Engineer: The target is DNA-directed RNA polymerase subunit beta from Nocardia.

Target sequence: MEYVPFGDTPYTRCLYYRQVCNLPASIDPPELGRIVIRADNVWALMMPSALGLAVKKDLQRCRTHEAGDGAGPIISHVRSGRWSFLIQPDLPDDTALFAEMFRLDVSVVRTGATIALPSPTDRGELFRRWIQPPRSDFRPSGSIVIESIRACAGHSGWLRTPTGPAR

Starting nanobody, numbered sequentially along the chain: EVQLVESGGGLVQPGGSLRLSCAASGFTISRYVMSWVRQAPGKGLEWIGRIFARGSLIYNPSLKSLVTISRDNSKNTLYLQMNSLRAEDTATYYCATLIFNPESFTVMIYWGQGTTVTVSS

Predicted structure:
């Protein structure tokens, strides 16, 4: 069986995300070829890349029960130095949890928000690339990723000062 | 070496039922998306449905009342149950998988050789 490139245009990449990864991807706006999902059946945790690397390693070693994929899909936002972990939508609506994540410079992306996925047209700006691309519909539990964030950050200098908005 | 072998085809009367099997080797079916596709004589390929690695199912809407996709991970086997068969369901039925190389973003498509279903009186 021979392969030709699949997913090297915004349209075919979007088909891969939908048909193989079960991600509700669409192209918006079409003229830019930008690929997005609206968070609903998929949420995300966005964090500084240094914390993200530690969490990725922790999940691959100790904390996932899911076969094969380790920490699940992880996007690098190169210009901001942040990584997004795609997760199951299973975090509780808990103000204390969100305040804790904010102190660790972790953003919780929930239903109603937009998540941008890497697209073949993401050139010149180099916003997004896969640290760990999706190979299936696997995504780790949000609760498991939160536990890993706590473990990786709780005894280190990952915390941000509470003075003003962090970038 | 990845292989997919369909079986269970044959001659069936209108209104009948049939269960097709797709035995997989060289990979673990629970890790990849699996699909059923058919080709009627003289026609193009028609997608029937898919089962994602985590077990979620999506069907072709025009066929979803007639078919059920399932799998047995312990036997590494995919199934297609078809009911209330009609003459227009006469086709060769294929299973397929997509195996992805994330470094080059390339996909290998693997097909079985197919099993033929003939619906006639």

All structures and binding effects here are computed estimates that still need experimental confirmation.

Can you help me understand how the binder edit Phe52→Tyr affects recognition of the target?

Analyst: Predicted recognition suffers, so the starting design remains the current lead. Phe52, in CDR2, rests against the target's Gln19, Val20, Asn22 and Asp137. Tyrosine adds only a hydroxyl, but this variant has no reliably modelled placement to explain the loss.

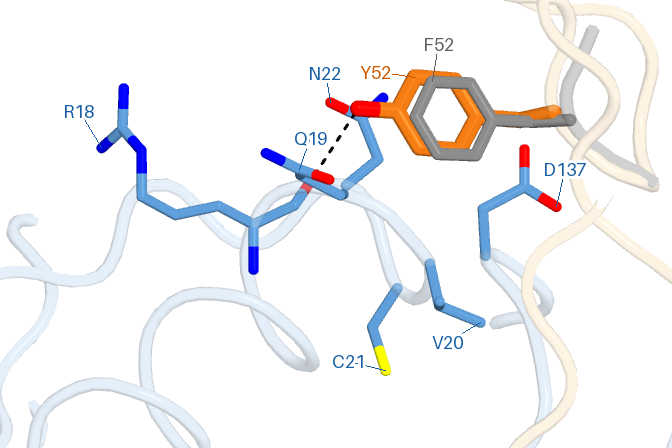
Phe52→Tyr, with the old side chain gray, the new one orange, and target residues including Gln19, Val20 and Asp137 blue. The close-ups each come from a single predicted structure, whose polar contacts are dashed; the discussion ignores those that don't recur across predictions.

Engineer: How does the Ile58→Lys variant stack up against the current lead on binding?

Analyst: Ahead of it in the predictions, so Lys58 carries forward. Both side chains at this CDR2 position only graze the target's Asn22. Lysine may suit an exposed edge better, but the contacts don't explain the gain.

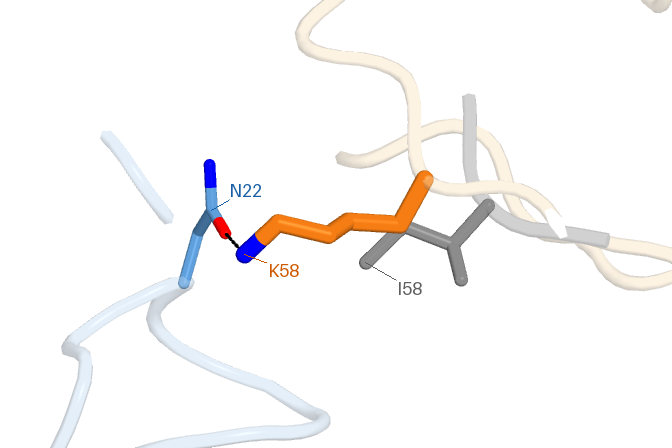
Ile58→Lys beside the target's Asn22.

Engineer: Quick check on Phe52→Asn: gain, loss, or wash?

Analyst: A large predicted loss. In the current lead, the ring touches the target from Gln19 through Asn22, plus Asp137. The variant cannot be placed with confidence; small, polar asparagine probably cannot replace that broad surface.

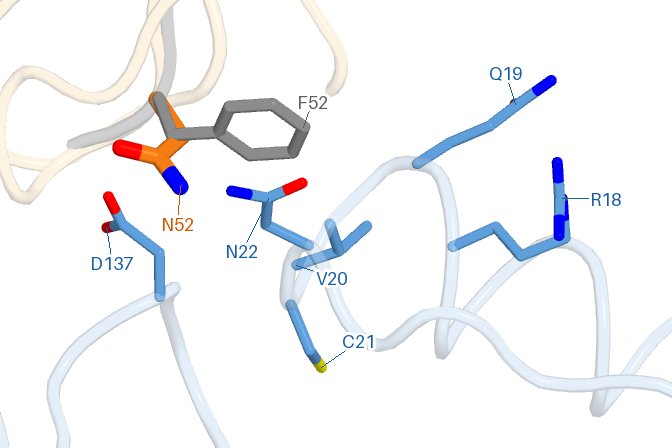
Phe52→Asn laid onto the earlier design's pose, with target residues Arg18 through Asn22 and Asp137.

Engineer: What does Arg54→Gly do to recognition?

Analyst: Predicted recognition looks essentially the same, and Arg54 stays. This CDR2 residue lies against the target's Asp137 and Phe138, and its backbone hydrogen-bonds to Asp137. Glycine gives up the packing but keeps the bond, suggesting that the side chain contributes little.

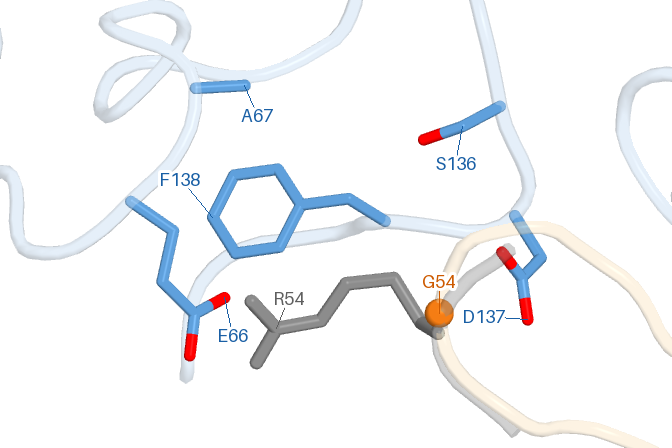
Arg54→Gly with the target's Glu66, Asp137 and Phe138.

Engineer: How does Phe52→Leu compare with the current lead?

Analyst: Far behind it on predicted binding. No dependable pose emerges to compare with the ring's contacts around the target's Val20 and Asp137. Leucine is also hydrophobic, so I infer that the ring's size and flat shape matter too.

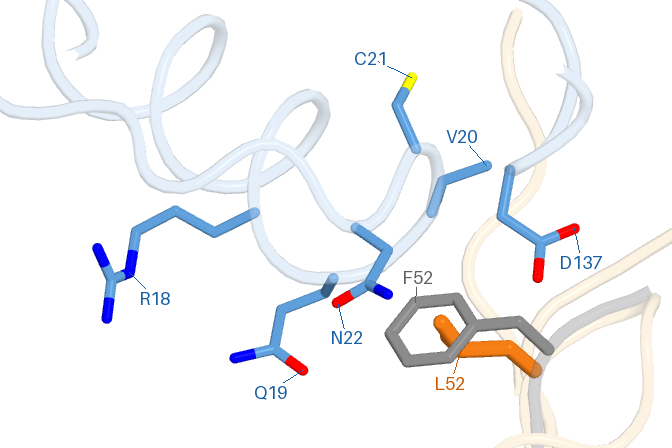
Phe52→Leu with the target's Gln19, Val20, Asn22 and Asp137.

Engineer: Is Val107→Met a gain, a loss, or a wash?

Analyst: A predicted gain, and this variant becomes the current lead. In CDR3, valine only skims the target's Tyr3, Val4, Pro5, Tyr16 and Val20. Methionine settles against the target's Phe6, Leu15 and Tyr16, with a backbone-to-backbone hydrogen bond to Phe6. Its longer, flexible side chain seems to reach a hydrophobic patch spanning strand and helix.

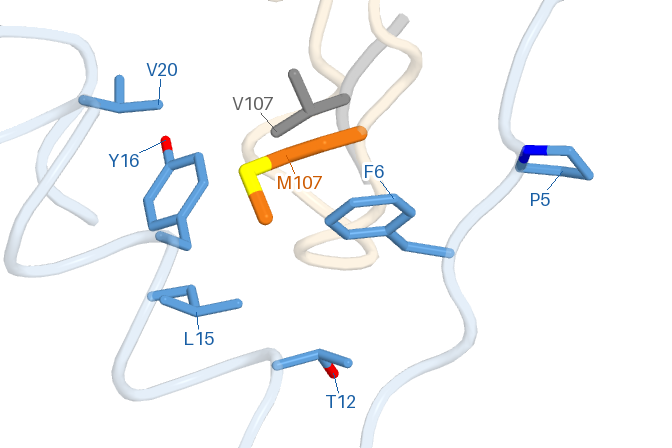
Val107→Met with the target's Phe6, Leu15 and Tyr16.

Engineer: With Lys58 and Met107 in the binder, how does Phe52→Tyr affect recognition?

Analyst: Predicted recognition suffers badly. Tyrosine keeps the ring's contacts with the target's Gln19, Val20, Asn22 and Asp137, and adds a hydrogen bond to the target backbone at Arg18. Those contacts don't explain the loss, though stripping water from a hydroxyl can cost more than a new bond repays.

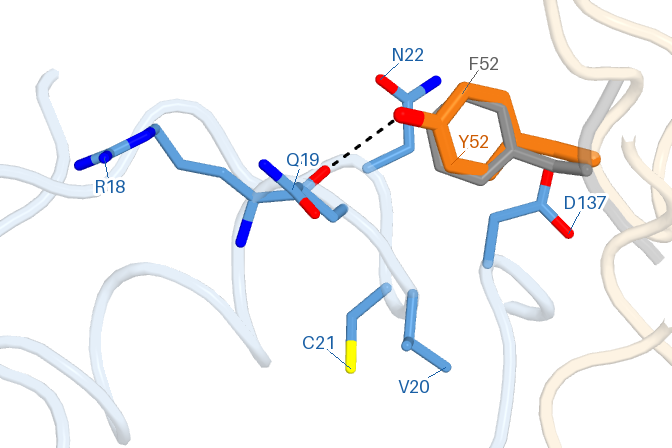
Phe52→Tyr with target residues Arg18 through Asn22 and Asp137.

Engineer: Where does Val33→Pro stand against the current lead?

Analyst: Far ahead on computed binding, so Pro33 carries forward. Valine at this CDR1 position hardly reaches the target's Gln19, whereas proline sits against both Gln19 and Val20 on the helix. Its ring may fit more closely while steadying the loop. The gain comes even though binder Tyr110 loses contact with target Met1.

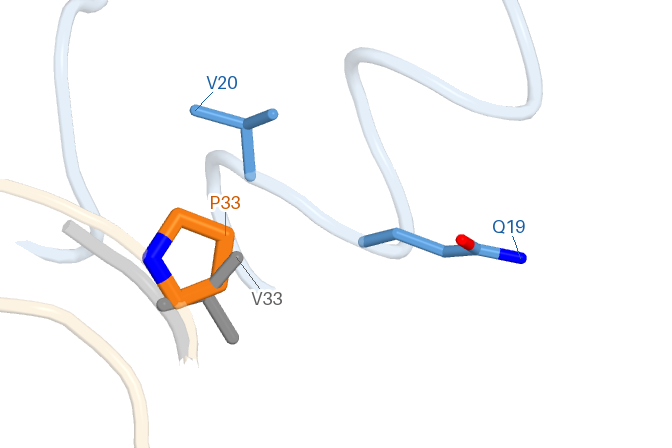
Val33→Pro beside the target's Gln19 and Val20.

Engineer: Quick check on Arg54→Lys: gain, loss, or wash?

Analyst: A predicted wash, so arginine stays. In the current lead it forms a salt bridge with the target's Asp69. Lysine keeps that bridge and the contacts with target Asp137 and Phe138, while also bridging to Glu66 and touching Ser136. Salt bridges exposed to water often add little, which may apply here.

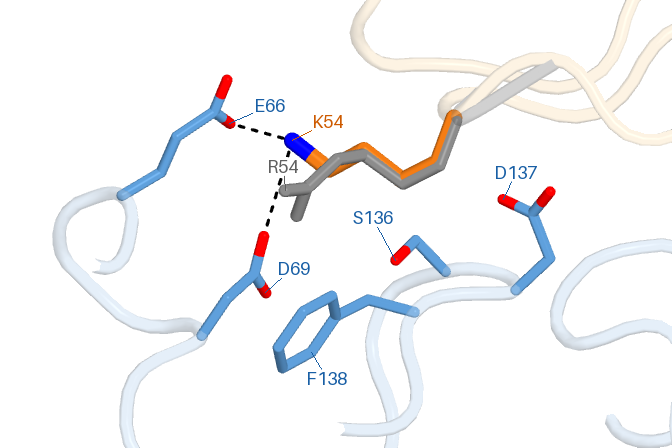
Arg54→Lys with the target's Glu66, Asp69 and Ser136 through Phe138.

Engineer: Can you explain the effect of Ser104→Tyr on recognition?

Analyst: Modelled recognition is essentially unchanged, and the edit is left out. Either residue at this CDR3 position merely brushes the target's Asp8, so the larger ring apparently finds nothing to rest on.

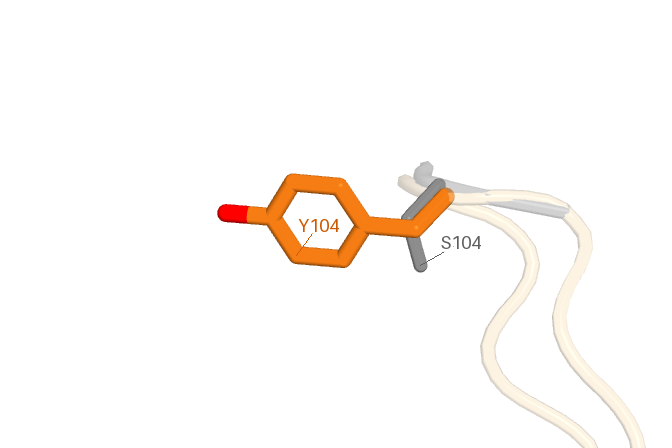
Ser104→Tyr, with no target residue close enough to be drawn.

Engineer: How does Phe105→Glu stack up against the current lead?

Analyst: Far behind it in the predictions. Phe105, in CDR3, nestles against the target's Arg13, Tyr16, Trp130 and Pro133. Glutamate loses that packing and puts a negative charge near the target's Asp8, and both probably hurt. Elsewhere, binder Phe52, Ala53 and Phe100 lose their respective contacts with target Cys21, Asp137 and Arg135, although binder Tyr110 regains target Met1.

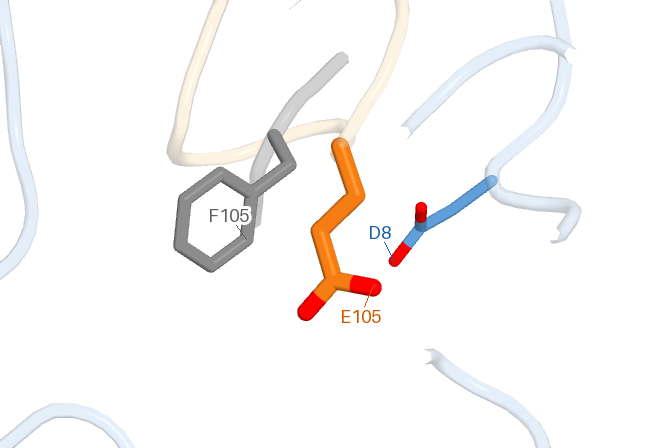
Phe105→Glu near the target's Asp8, with the old binder laid onto the new pose.

Engineer: Met108→Val: gain, loss, or wash?

Analyst: A computed wash, so Met108 stays. This CDR3 methionine leans on the target's Tyr3 and Pro5, while valine only grazes its Met1, Glu2 and Val4. That packing near the start of the target chain appears dispensable.

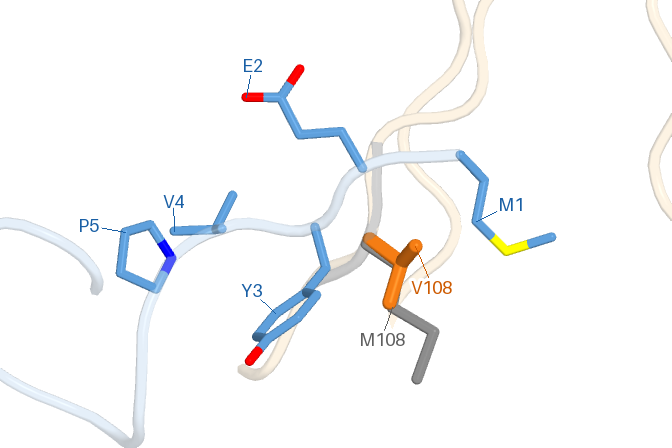
Met108→Val with target residues Met1 through Pro5.

Engineer: How well does the binder recognise the target with Arg50→Lys?

Analyst: About equally well in the predictions, and Arg50 is retained. In CDR2, arginine rests on the target's Gln19, while lysine hydrogen-bonds to that residue's side chain and backbone. Binder Met107 gains contact with target Val20, but binder Pro33 leaves Gln19, and binder Glu103 loses its salt bridge to target Arg135. These changes may cancel out.

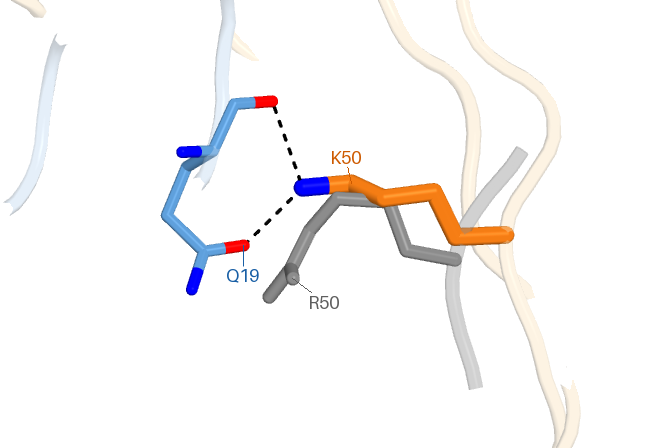
Arg50→Lys beside the target's Gln19.

Engineer: How does Arg54→Asn compare with the current lead?

Analyst: Far behind on predicted binding. The variant's pose is too uncertain to show what becomes of the contacts with target Asp69, Asp137 and Phe138. Losing charge or length is unlikely to be the whole reason, since glycine lacks both and is level in the earlier comparison.

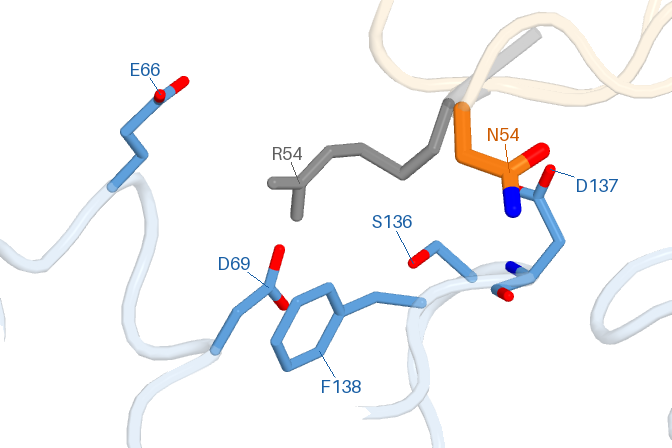
Arg54→Asn laid onto the earlier design's pose, with the target's Asp69, Asp137 and Phe138.

Engineer: And Arg54→Gly, now that the binder has Pro33 and Met107: gain, loss, or wash?

Analyst: A predicted wash, leaving the current lead unchanged. Glycine drops the salt bridge to target Asp69 and the side-chain packing, and binder Ala53 loses its hydrogen bond to target Asp137. Glycine's own backbone bond to Asp137 survives, as lysine's does. Asparagine might disturb that backbone arrangement, though this is only an inference.

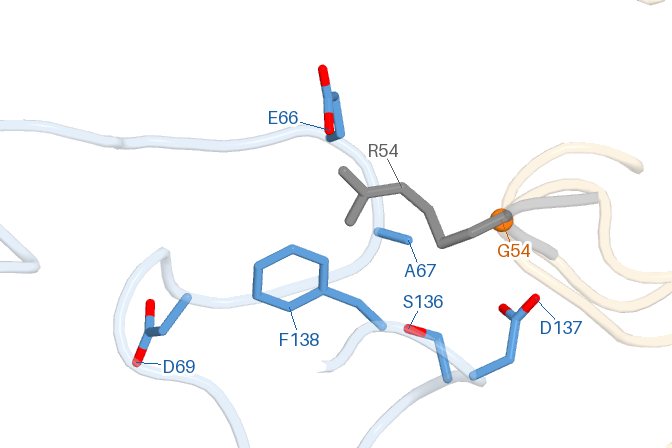
Arg54→Gly with the target's Glu66, Asp69, Asp137 and Phe138.

Engineer: What effect does Ile109→Tyr have on recognition?

Analyst: Predicted recognition looks much the same, so Ile109 stays. This CDR3 isoleucine scarcely meets the target's Glu2, Tyr3 and Val4. Tyrosine lies against Glu2 and Val4 and hydrogen-bonds to the target's Gln19. The contacts don't explain why this brings no benefit.

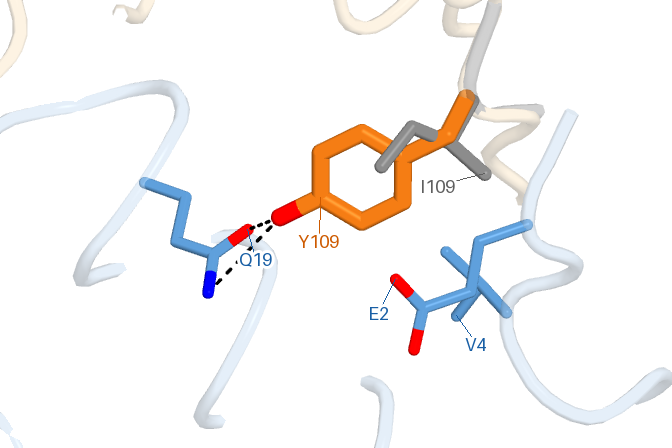
Ile109→Tyr with the target's Glu2, Val4 and Gln19.

Engineer: Where does Phe52→Val stand against the current lead?

Analyst: Behind it on computed binding. Of the ring's contacts with target Gln19 through Asn22 and Asp137, valine keeps only a light touch on Val20. Binder Arg50 leaves target Gln19, and binder Ala53 and Ser56 lose backbone hydrogen bonds to Asp137, though binder Arg54 gains a salt bridge to target Glu66. The ring may therefore help seat its neighbours too.

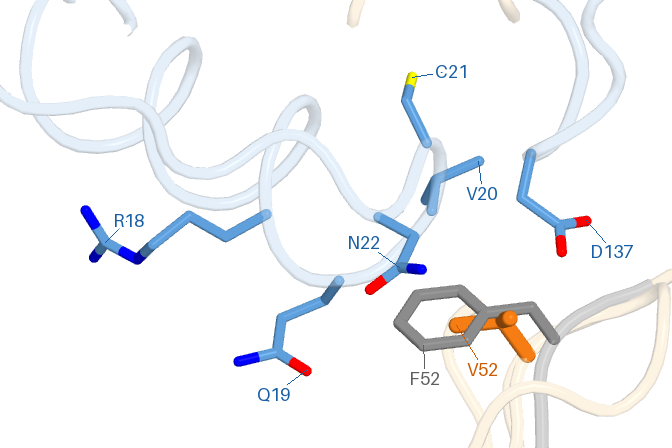
Phe52→Val with the target's Gln19, Val20, Asn22 and Asp137.

Engineer: Quick check on Tyr110→Phe: gain, loss, or wash?

Analyst: A predicted wash, and Tyr110 stays. This CDR3 ring trades contact with the target's Tyr3 for its Met1, suggesting that the hydroxyl matters little.

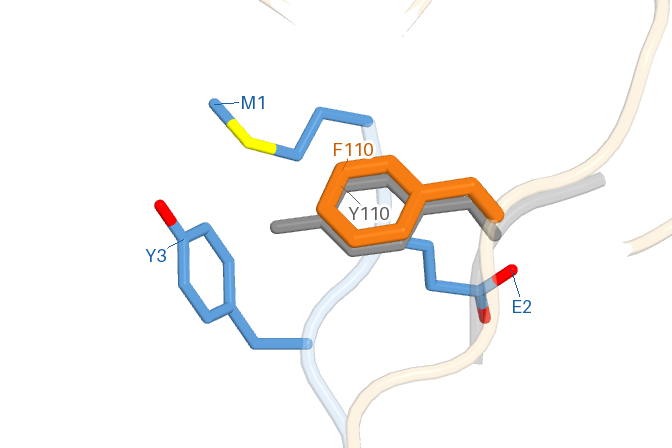
Tyr110→Phe with the target's Met1, Glu2 and Tyr3.

Engineer: Which design comes out best overall?

Analyst: The variant carrying Ile58→Lys, Val107→Met and Val33→Pro. Its predicted binding is far better than the starting design's, and its interface is modelled with confidence.

Its sequence: EVQLVESGGGLVQPGGSLRLSCAASGFTISRYPMSWVRQAPGKGLEWIGRIFARGSLKYNPSLKSLVTISRDNSKNTLYLQMNSLRAEDTATYYCATLIFNPESFTMMIYWGQGTTVTVSS

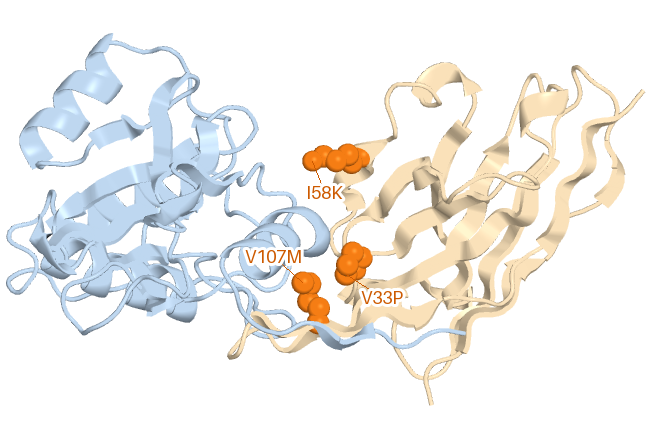
The whole final complex, with the target pale blue, the binder pale orange, and side chains that differ from the start as orange spheres.

Engineer: What does this target want from a binder?

Analyst: The predictions favor closely fitting nonpolar side chains around the target helix that carries Tyr16, Gln19 and Val20. On the binder, that means proline at 33, phenylalanine at 52 and 105, and methionine at 107 reaching toward the target's Phe6. They also prefer lysine to isoleucine at binder position 58, and appear to favor keeping the CDR2 backbone bonded to the target's Asp137.

Binder positions 50, 104, 108, 109 and 110 tolerate the edits tried, and 54 accepts arginine, lysine or glycine. Extra polar contacts alone do not reliably improve predicted binding. The predictions argue against tyrosine, leucine, valine or asparagine at 52, asparagine at 54, and glutamate at 105, close to the target's Asp8.